User: The target is the HTH-type transcriptional regulator Ptr2 from Candidatus Micrarchaeota.

Target sequence: MLDSSDLKIIHLMLSNSRITLSEIAKVLHISQPAVQKRIQRLKSIGVITGSTILLNQSKIGWKHAFVVVNADRDKYQSVIASVRKLPMITAVYQTTGPYAIAIEIVGPAGVVNGVITHIEKIKGVRDYCPISFIEKVV

Starting nanobody, numbered sequentially: QVQLVESGGGLVQPGGRLRLSCAASGFTSDNIYVQWYRQSPGTERELVAAIFTGDGTTDYGDSVKGRFTISRDNAKTTVYLEMNSLKPEDTATYYCSAWEGFNQYWGRGTQVTVSS

Folding the sequences together gives this model.
């Protein structure tokens, strides 16, 4: 189980993943080696799975979109397999609600638009709804 | 190593026909997204046509709809652009591009000149 120090480390890193061990240690009032051990443990048990960058996609001319799809139940895995082969797929989720699969796409508008059009035509897709982000509000 | 090699460019009269080829090799996926672009000096590259090689899904730029056809061979390693009813405005260097995952690859281009 995670203790309060572990949760505080996570919250600090969510705000700034480049935060130093020294800065964390000051906030928690523990040694830098103790912070490092906690972070290593969080990675080893799979709580921290990686890190990435946040992008302002509009400044580089990229589109950020979701496509939600409904598929025949016996076609879920084949639809997912087809989607995994497409360029610029950043995530695929199985979901609850009226659509069973949510697909996140990030990249240049030309390739994103082509991928969205392709998803509509995948065998087993019964219905789909592309969702383009207008603006990130928070 | 990924390679794209264009061929089939040349000089043709208005109203004529050309067929461009893009030979693709070194890709690990059996469904790659191949695009033809063109560029005249002093202009931005323009998307001409696109195809997913796995299932043959296609798309076309507005300026070439009905005149150009993109296709692939049975082995899905060569993509063709059949250009009919060519106009002087189609004069450009034509580039083959392919997407696999997050990577985009480019060929060296082939020149098409439409002139009387």
């Amino acid at each position: 189980m995670l203790d309060s120090s572990d949760l505080k480390i996570i919250h600090l890193m969510l705000s700034n993943s480049r935060i130093t061990l020294s800065e964390i240690a000051k906030v928690l009032h523990i040694s830098q080696p103790a912070v490092q051990k906690r972070i290593q443990r969080l990675k080893s048990i799979g709580v921290i799975t990686g890190s990435t960058i946040l992008l302002n996609q509009s400044k580089i001319g990229w589109k950020h979109a979701f496509v939600v799809v409904n598929a025949d139940r016996d076609k879920y895995q084949s639809v997912i397999a087809s989607v995994r082969k497409l360029p610029m797929i950043t995530a695929v989720y199985q979901t609850t609600g009226p659509y069973a699969i949510a697909i996140e796409i990030v990249g240049p508008a030309g390739v994103v638009n082509g991928v969205i059009t392709h998803i509509e035509k995948i065998k087993g897709v019964r219905d789909y709804c592309p969702i383009s982000f207008i603006e990130k509000v928070v | 190593q990924v390679q794209l090699v264009e061929s089939g460019g040349g000089l043709v009269q208005p109203g004529g026909r050309l067929r461009l080829s893009c030979a693709a090799s070194g890709f690990t996926s059996d469904n790659i997204y191949v695009q033809w672009y063109r560029q005249s000096p002093g202009t931005e590259r323009e998307l001409v046509a696109a195809i997913f090689t796995g299932d043959g899904t296609t798309d076309y730029g507005d300026s070439v709809k009905g005149r150009f056809t993109i296709s692939r061979d049975n082995a899905k390693t060569t993509v063709y652009l059949e250009m009919n009813s060519l106009k002087p405005e189609d004069t450009a260097t034509y580039y083959c591009s392919a997407w696999e995952g997050f990577n985009q690859y480019w060929g060296r281009g082939t020149q098409v000149t439409v002139s009387s």

All structures here are modelled, and binding effects are predicted from them rather than measured.

In the first trial, does Phe52→Tyr in CDR2 leave the predicted affinity intact?

Advisor: No, predicted affinity drops sharply. The binder's Phe52 rests against the target's Leu86, Pro87, Gly114, Val115 and His118, whereas the tyrosine variant finds no reliable binding position. This patch is largely nonpolar, so burying a hydroxyl there may be costly.

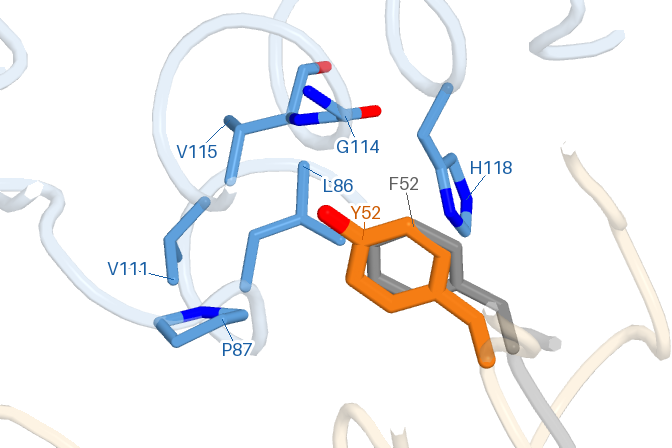
Phe52→Tyr near the target's Leu86, Pro87, Val115 and His118, with the old side chain gray, the new one orange and target residues blue. Here and below, any dashes link polar atoms that lie close in one sampled model; a bond that most other predictions lack is treated as absent in the text.

User: Is Tyr33→Phe, in CDR1, expected to keep, gain or lose binding?

Advisor: Likely to keep it. Tyr33 lies against the target's Val111, and phenylalanine holds that contact while also reaching Pro87 and Gly114. The hydroxyl seems dispensable, but the added contacts bring no clear benefit, so tyrosine stays.

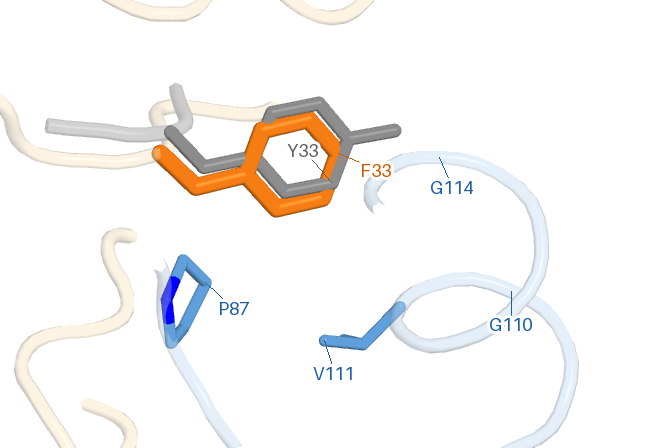
Tyr33→Phe beside the target's Pro87, Val111 and Gly114.

User: What is the predicted effect on binding of Asn31→Arg in CDR1 with Phe102→Tyr in CDR3?

Advisor: Decline, and a large one. Asn31 only grazes the target's Lys85, Leu86 and His118, while Phe102 sits on Met88 and Thr90. The double mutant cannot be placed with confidence. Arginine might repel Lys85, or the new hydroxyl might fit poorly, but this trial cannot separate the two.

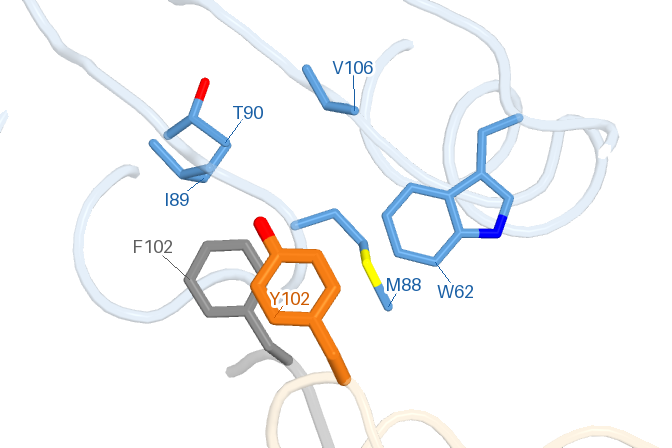
Phe102→Tyr near the target's Met88, Ile89 and Thr90.

User: Does predicted affinity survive Tyr33→Trp?

Advisor: No, it falls steeply in the prediction. The tyrosine's contact with the target's Val111 gives way to an uncertain arrangement of the whole complex. Since phenylalanine is tolerated, the larger double ring may be too much for the space along this helix.

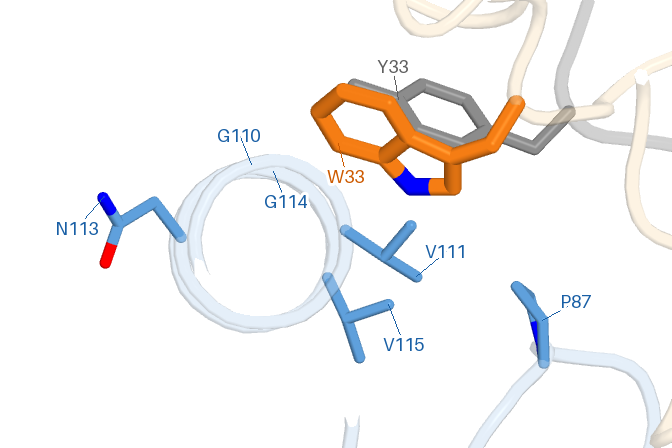
Tyr33→Trp near the target's Gly110, Val111 and Gly114.

User: Should Phe52→Trp with Thr57→Gln, both in CDR2, keep, gain or lose binding?

Advisor: Likely to gain binding. Trp52 covers the same target residues as phenylalanine, probably filling the patch more fully. Gln57 retains threonine's contacts with the target's His118 and Lys121, and its longer amide side chain adds a hydrogen bond to His118, while the binder's Asp55 loses its own bond to that histidine.

The binder's Tyr33 also reaches Gly114, and its Phe102 reaches Ile89. The credit belongs to the pair, and both mutations enter the parent sequence.

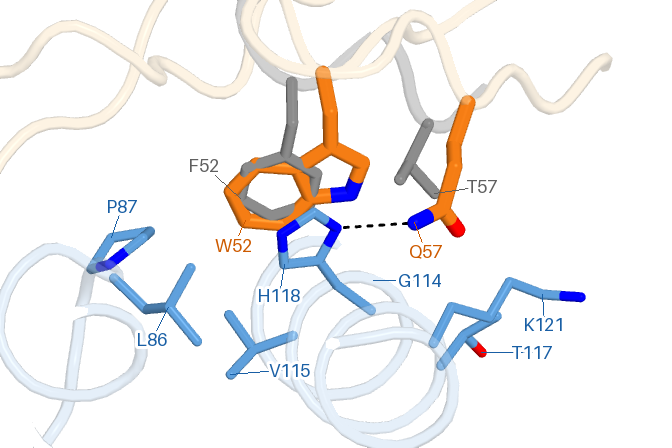
Phe52→Trp and Thr57→Gln with the target's Leu86, Pro87, Val115, His118 and Lys121.

User: Give a verdict on the predicted binding consequence of Gly101→Tyr in CDR3.

Advisor: None, or nearly so. Gly101 makes a backbone-to-backbone hydrogen bond with the target's Met88, and tyrosine preserves it. The ring gains contact with the target's Lys85, but the binder's Phe102 loses touch with Thr90, so the changes may cancel. Glycine is retained.

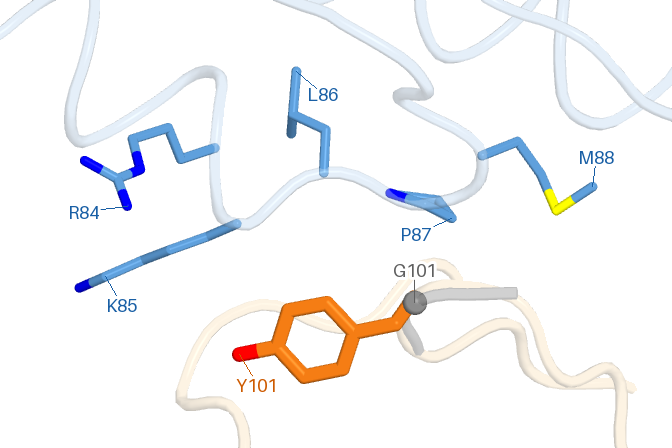
Gly101→Tyr beside the target's Lys85 and Met88.

User: Does Tyr33→His leave the modelled affinity intact?

Advisor: No, modelled affinity is far lower. Tyr33 now rests on the target's Val111 and Gly114, and histidine yields no dependable complex. A smaller, more polar ring probably covers this nonpolar surface poorly. Taken with the phenylalanine and tryptophan results, this suggests a preference for a single six-membered ring.

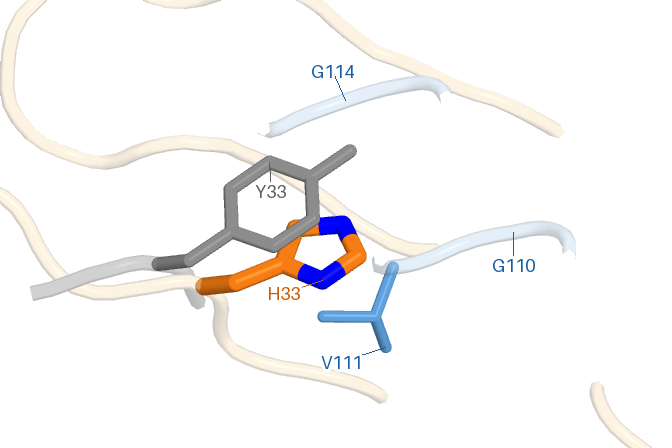
Tyr33→His near the target's Gly110, Val111 and Gly114.

User: What is expected of Ser29→Lys with Asp30→Pro in CDR1: binding kept, gained or lost?

Advisor: Likely lost, by a wide margin. Ser29 just brushes the target's Lys85, and Asp30 forms a salt bridge with that lysine. The variant has no convincing binding position. Proline removes the negative partner and constrains the loop, while lysine brings a like charge close to Lys85. Either or both could be responsible.

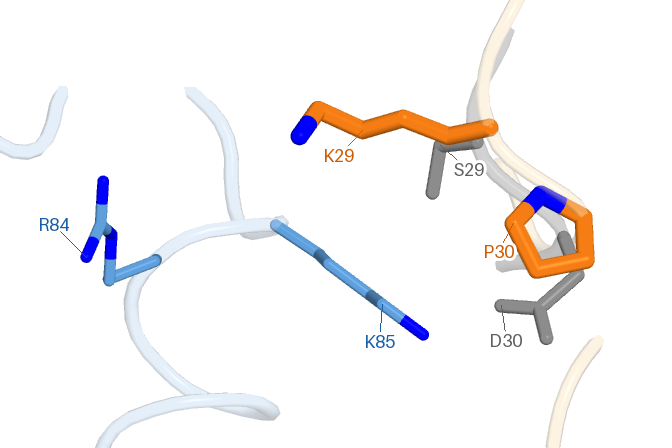
Ser29→Lys and Asp30→Pro near the target's Arg84 and Lys85, with the variant overlaid on the earlier design's pose.

User: Sum up the predicted effect of Ser29→Ile.

Advisor: Improvement. Isoleucine, like serine, makes only glancing contact with the target's Lys85, so the contacts do not explain the gain. A branched, nonpolar side chain might help settle CDR1, though that is conjecture. Ile29 joins the parent sequence.

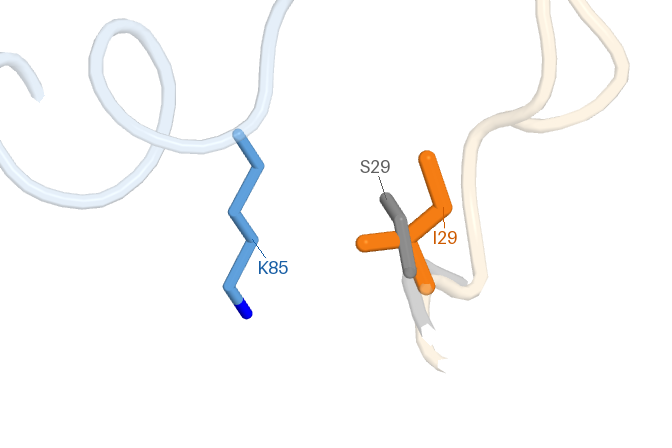
Ser29→Ile beside the target's Lys85.

User: Is predicted affinity intact after Trp99→Phe with Gly101→Leu in CDR3?

Advisor: No, it is predicted to drop. Phe99 meets the same target residues as tryptophan: Pro87, Met88, Pro108 and Val111. Leu101 keeps the backbone bond to Met88 and adds contact with Lys85. The smaller ring may cover its hydrophobic patch less completely, but neither mutation can be blamed individually.

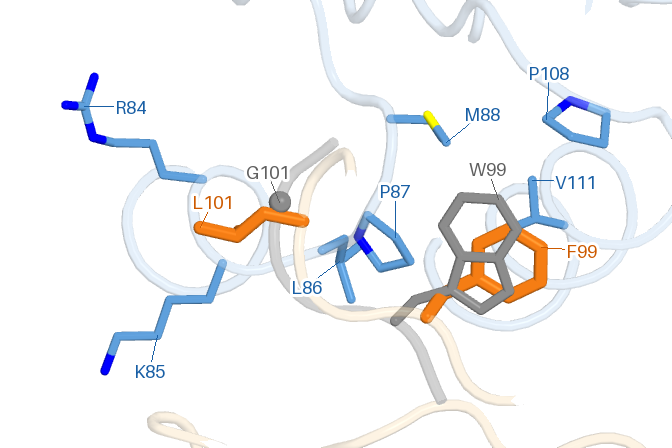
Trp99→Phe and Gly101→Leu with the target's Lys85, Pro87, Met88, Pro108 and Val111.

User: Is Gly101→Val expected to keep, gain or lose binding?

Advisor: Likely to lose binding. Valine leans on the target's Met88, but the backbone hydrogen bond disappears and the binder shifts. Its Trp99 comes away from Pro87 and Met88. At the target's His118, the bond that the binder's Asn31 makes in the parent sequence is lost, while Asp55 gains one and both Asp55 and Gln57 press closer.

Because the larger tyrosine is tolerated, valine's branching right beside the backbone is a likelier problem than its bulk.

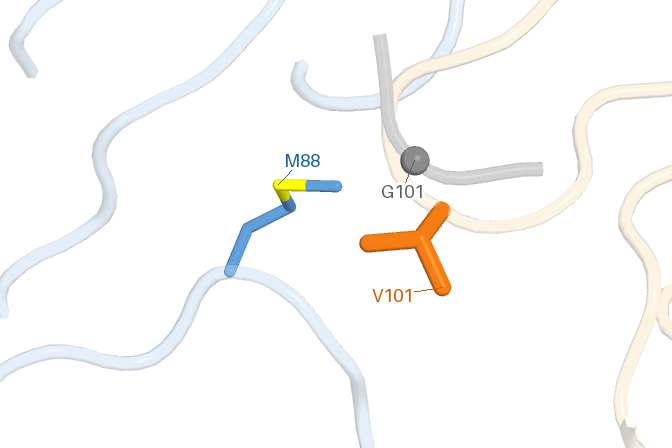
Gly101→Val at the target's Met88, with the old binder overlaid on the new pose.

User: What verdict describes the predicted effect of Asp55→Arg in CDR2?

Advisor: Decline, a severe one. Asp55 has only marginal contact with the target's His118, yet with arginine the binder has no well-supported placement. The target's Lys121 and Lys123 are nearby, so a long, positively charged side chain may be repelled.

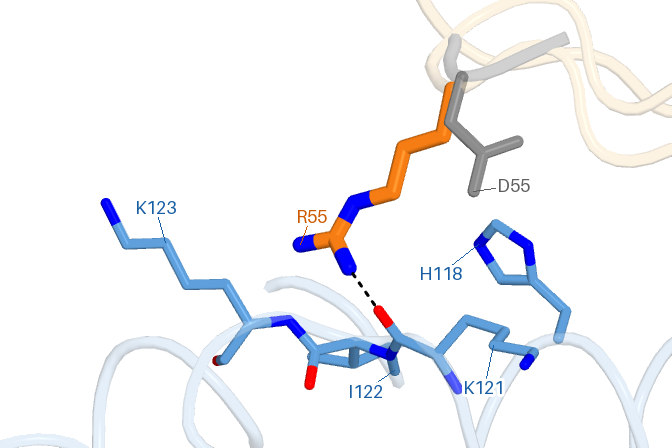
Asp55→Arg near the target's His118, Lys121 and Lys123.

User: Does the reversion Trp52→Phe leave predicted affinity intact?

Advisor: No, predicted affinity drops a long way. Phenylalanine keeps the target's Leu86 and His118 and picks up Lys85, but lets go of Pro87, Gly114 and Val115. The binder's Asn31 also loses its bond to His118. New contacts from its Tyr33 to Pro87, and from Asp55 and Gln57 to His118, do not compensate.

This trial isolates tryptophan's value in the present parent sequence. Its broad ring appears to span the gap between the target's loop and helix.

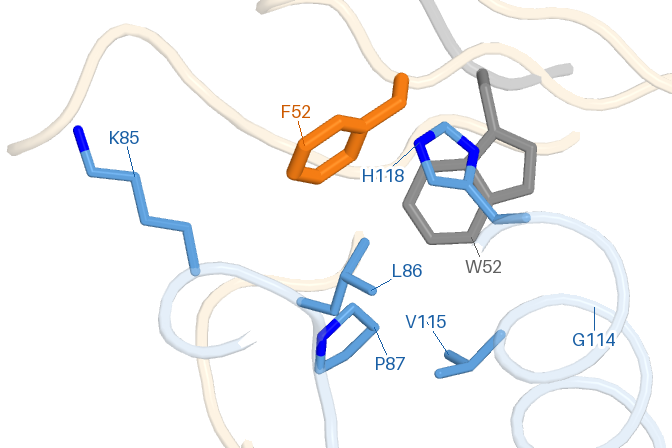
Trp52→Phe among the target's Lys85, Leu86, Pro87, Gly114, Val115 and His118.

User: Would Gly54→Lys with Gln57→Thr, in CDR2, be expected to keep, gain or lose binding?

Advisor: Likely to lose a great deal. Neither glycine nor lysine at 54 engages the target consistently. Gln57, which in this parent sequence lightly touches the target's Thr117, His118 and Lys121, becomes a threonine resting only on Lys121. The hydrogen bond to His118 passes from the binder's Asn31 to Asp55. Shorter reach at 57, or added charge and lost flexibility at 54, could account for the result.

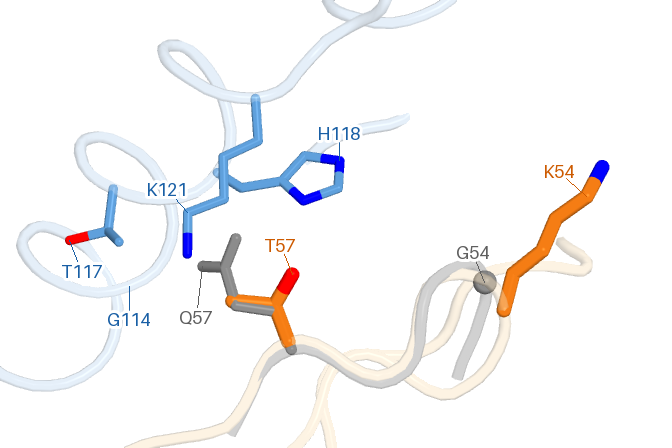
Gln57→Thr and Gly54→Lys, shown with the target's Thr117, His118 and Lys121.

User: What is predicted for Tyr33→Phe in the current parent sequence?

Advisor: Unchanged, essentially. Both rings lie on the target's Val111 and Gly114, which again suggests that the ring matters and the hydroxyl adds little. Tyrosine remains.

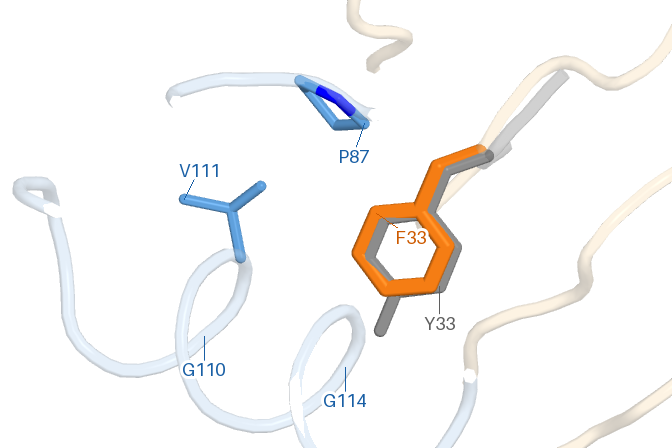
Tyr33→Phe next to the target's Val111 and Gly114.

User: Does the computed affinity hold with Gly101→Arg?

Advisor: No, computed affinity falls heavily. The backbone bond to the target's Met88 survives, so the contacts offer no explanation. One possibility is that arginine's charge is unwelcome near the target's Arg84, a problem the neutral tyrosine would not have.

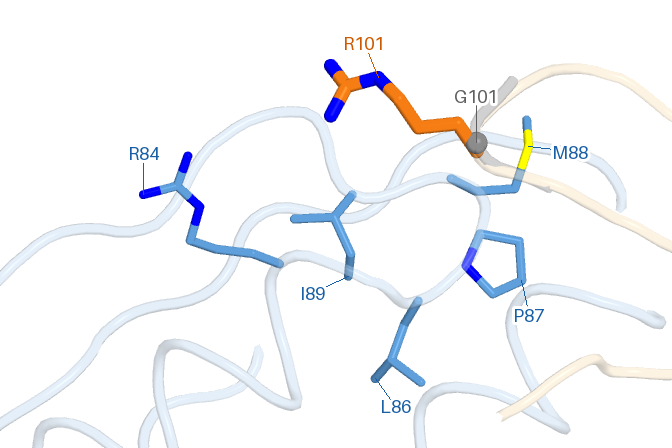
Gly101→Arg near the target's Arg84, Pro87 and Met88.

User: Is Asp55→Asn likely to keep, gain or lose binding?

Advisor: Likely to gain binding. Aspartate skims the target's His118, and asparagine skims both His118 and Lys121. The clearer change is at the binder's Gln57, which gains a hydrogen bond to the backbone of the target's Thr117.

Removing a negative charge near a lysine helps here, so charge pairing alone cannot explain this position. A compact, neutral amide may be easier to place at the interface edge than either aspartate or arginine. Asn55 is carried forward.

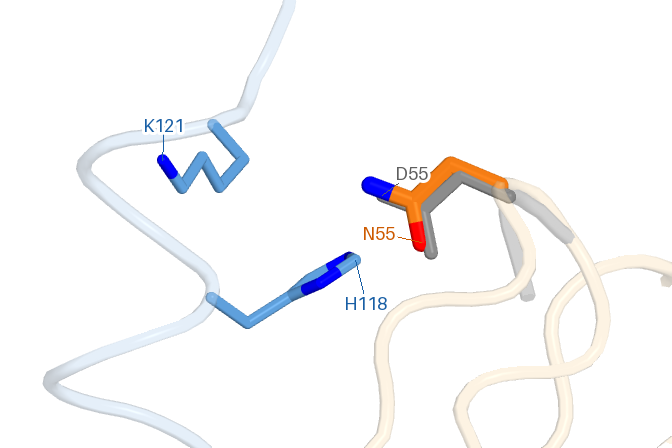
Asp55→Asn beside the target's His118 and Lys121.

User: Describe the predicted consequence of Gln57→Arg with Gly101→Gln.

Advisor: Decline, and a steep one. In the parent sequence, Gln57 hydrogen-bonds to the target's His118 and the backbone of Thr117, while Gly101 bonds to Met88. With both replaced, no trustworthy complex emerges. Arginine may disrupt those bonds and repel the target's Lys121, but glutamine at 101 could contribute too.

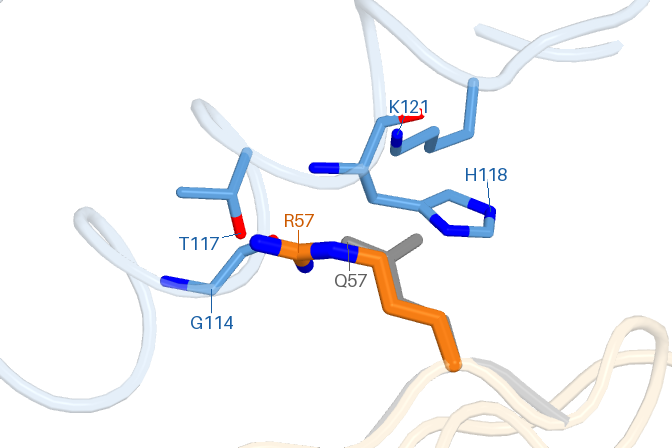
Gln57→Arg near the target's Thr117, His118 and Lys121, with the variant overlaid on the earlier design's pose.

User: Which design comes out best overall?

Advisor: The one carrying Ser29→Ile, Phe52→Trp, Asp55→Asn and Thr57→Gln. It is predicted to bind far better than the starting nanobody, although confidence in its modelled interface is only moderate.

Final sequence: QVQLVESGGGLVQPGGRLRLSCAASGFTIDNIYVQWYRQSPGTERELVAAIWTGNGQTDYGDSVKGRFTISRDNAKTTVYLEMNSLKPEDTATYYCSAWEGFNQYWGRGTQVTVSS

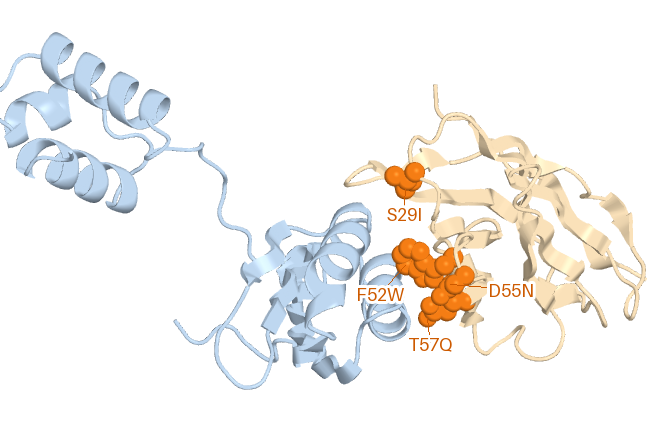
The whole final complex, with the target pale blue, the binder pale orange and side chains that differ from the start as orange spheres.

User: What does this target want from a binder?

Advisor: The predictions favor an aromatic core over the target's loop around Pro87 and the helix bearing Val111 and His118. Binder position 52 prefers tryptophan, which covers Leu86, Pro87, Gly114, Val115 and His118, and in the final model hydrogen-bonds to the backbone of Gly114. Position 33 takes tyrosine or phenylalanine against Val111 and Gly114.

In CDR3, Trp99 covers the target's Pro87, Met88, Pro108 and Val111, and Phe102 covers Met88, Ile89 and Thr90, though neither is varied alone. Position 101 should preserve the backbone bond to Met88, with glycine or tyrosine the favored choices.

Around the target's His118, the predictions favor neutral amides: the binder's Asn31 and Gln57 supply hydrogen bonds, with Asn55 alongside. Isoleucine is preferred to serine at 29, for unclear reasons.

They argue against tyrosine or a return to phenylalanine at 52, tryptophan or histidine at 33, and valine at 101. Added positive charge also looks risky on this lysine-bordered surface. Every variant introducing arginine or lysine is predicted to bind far worse, although only arginine at 55 and at 101 is tried on its own.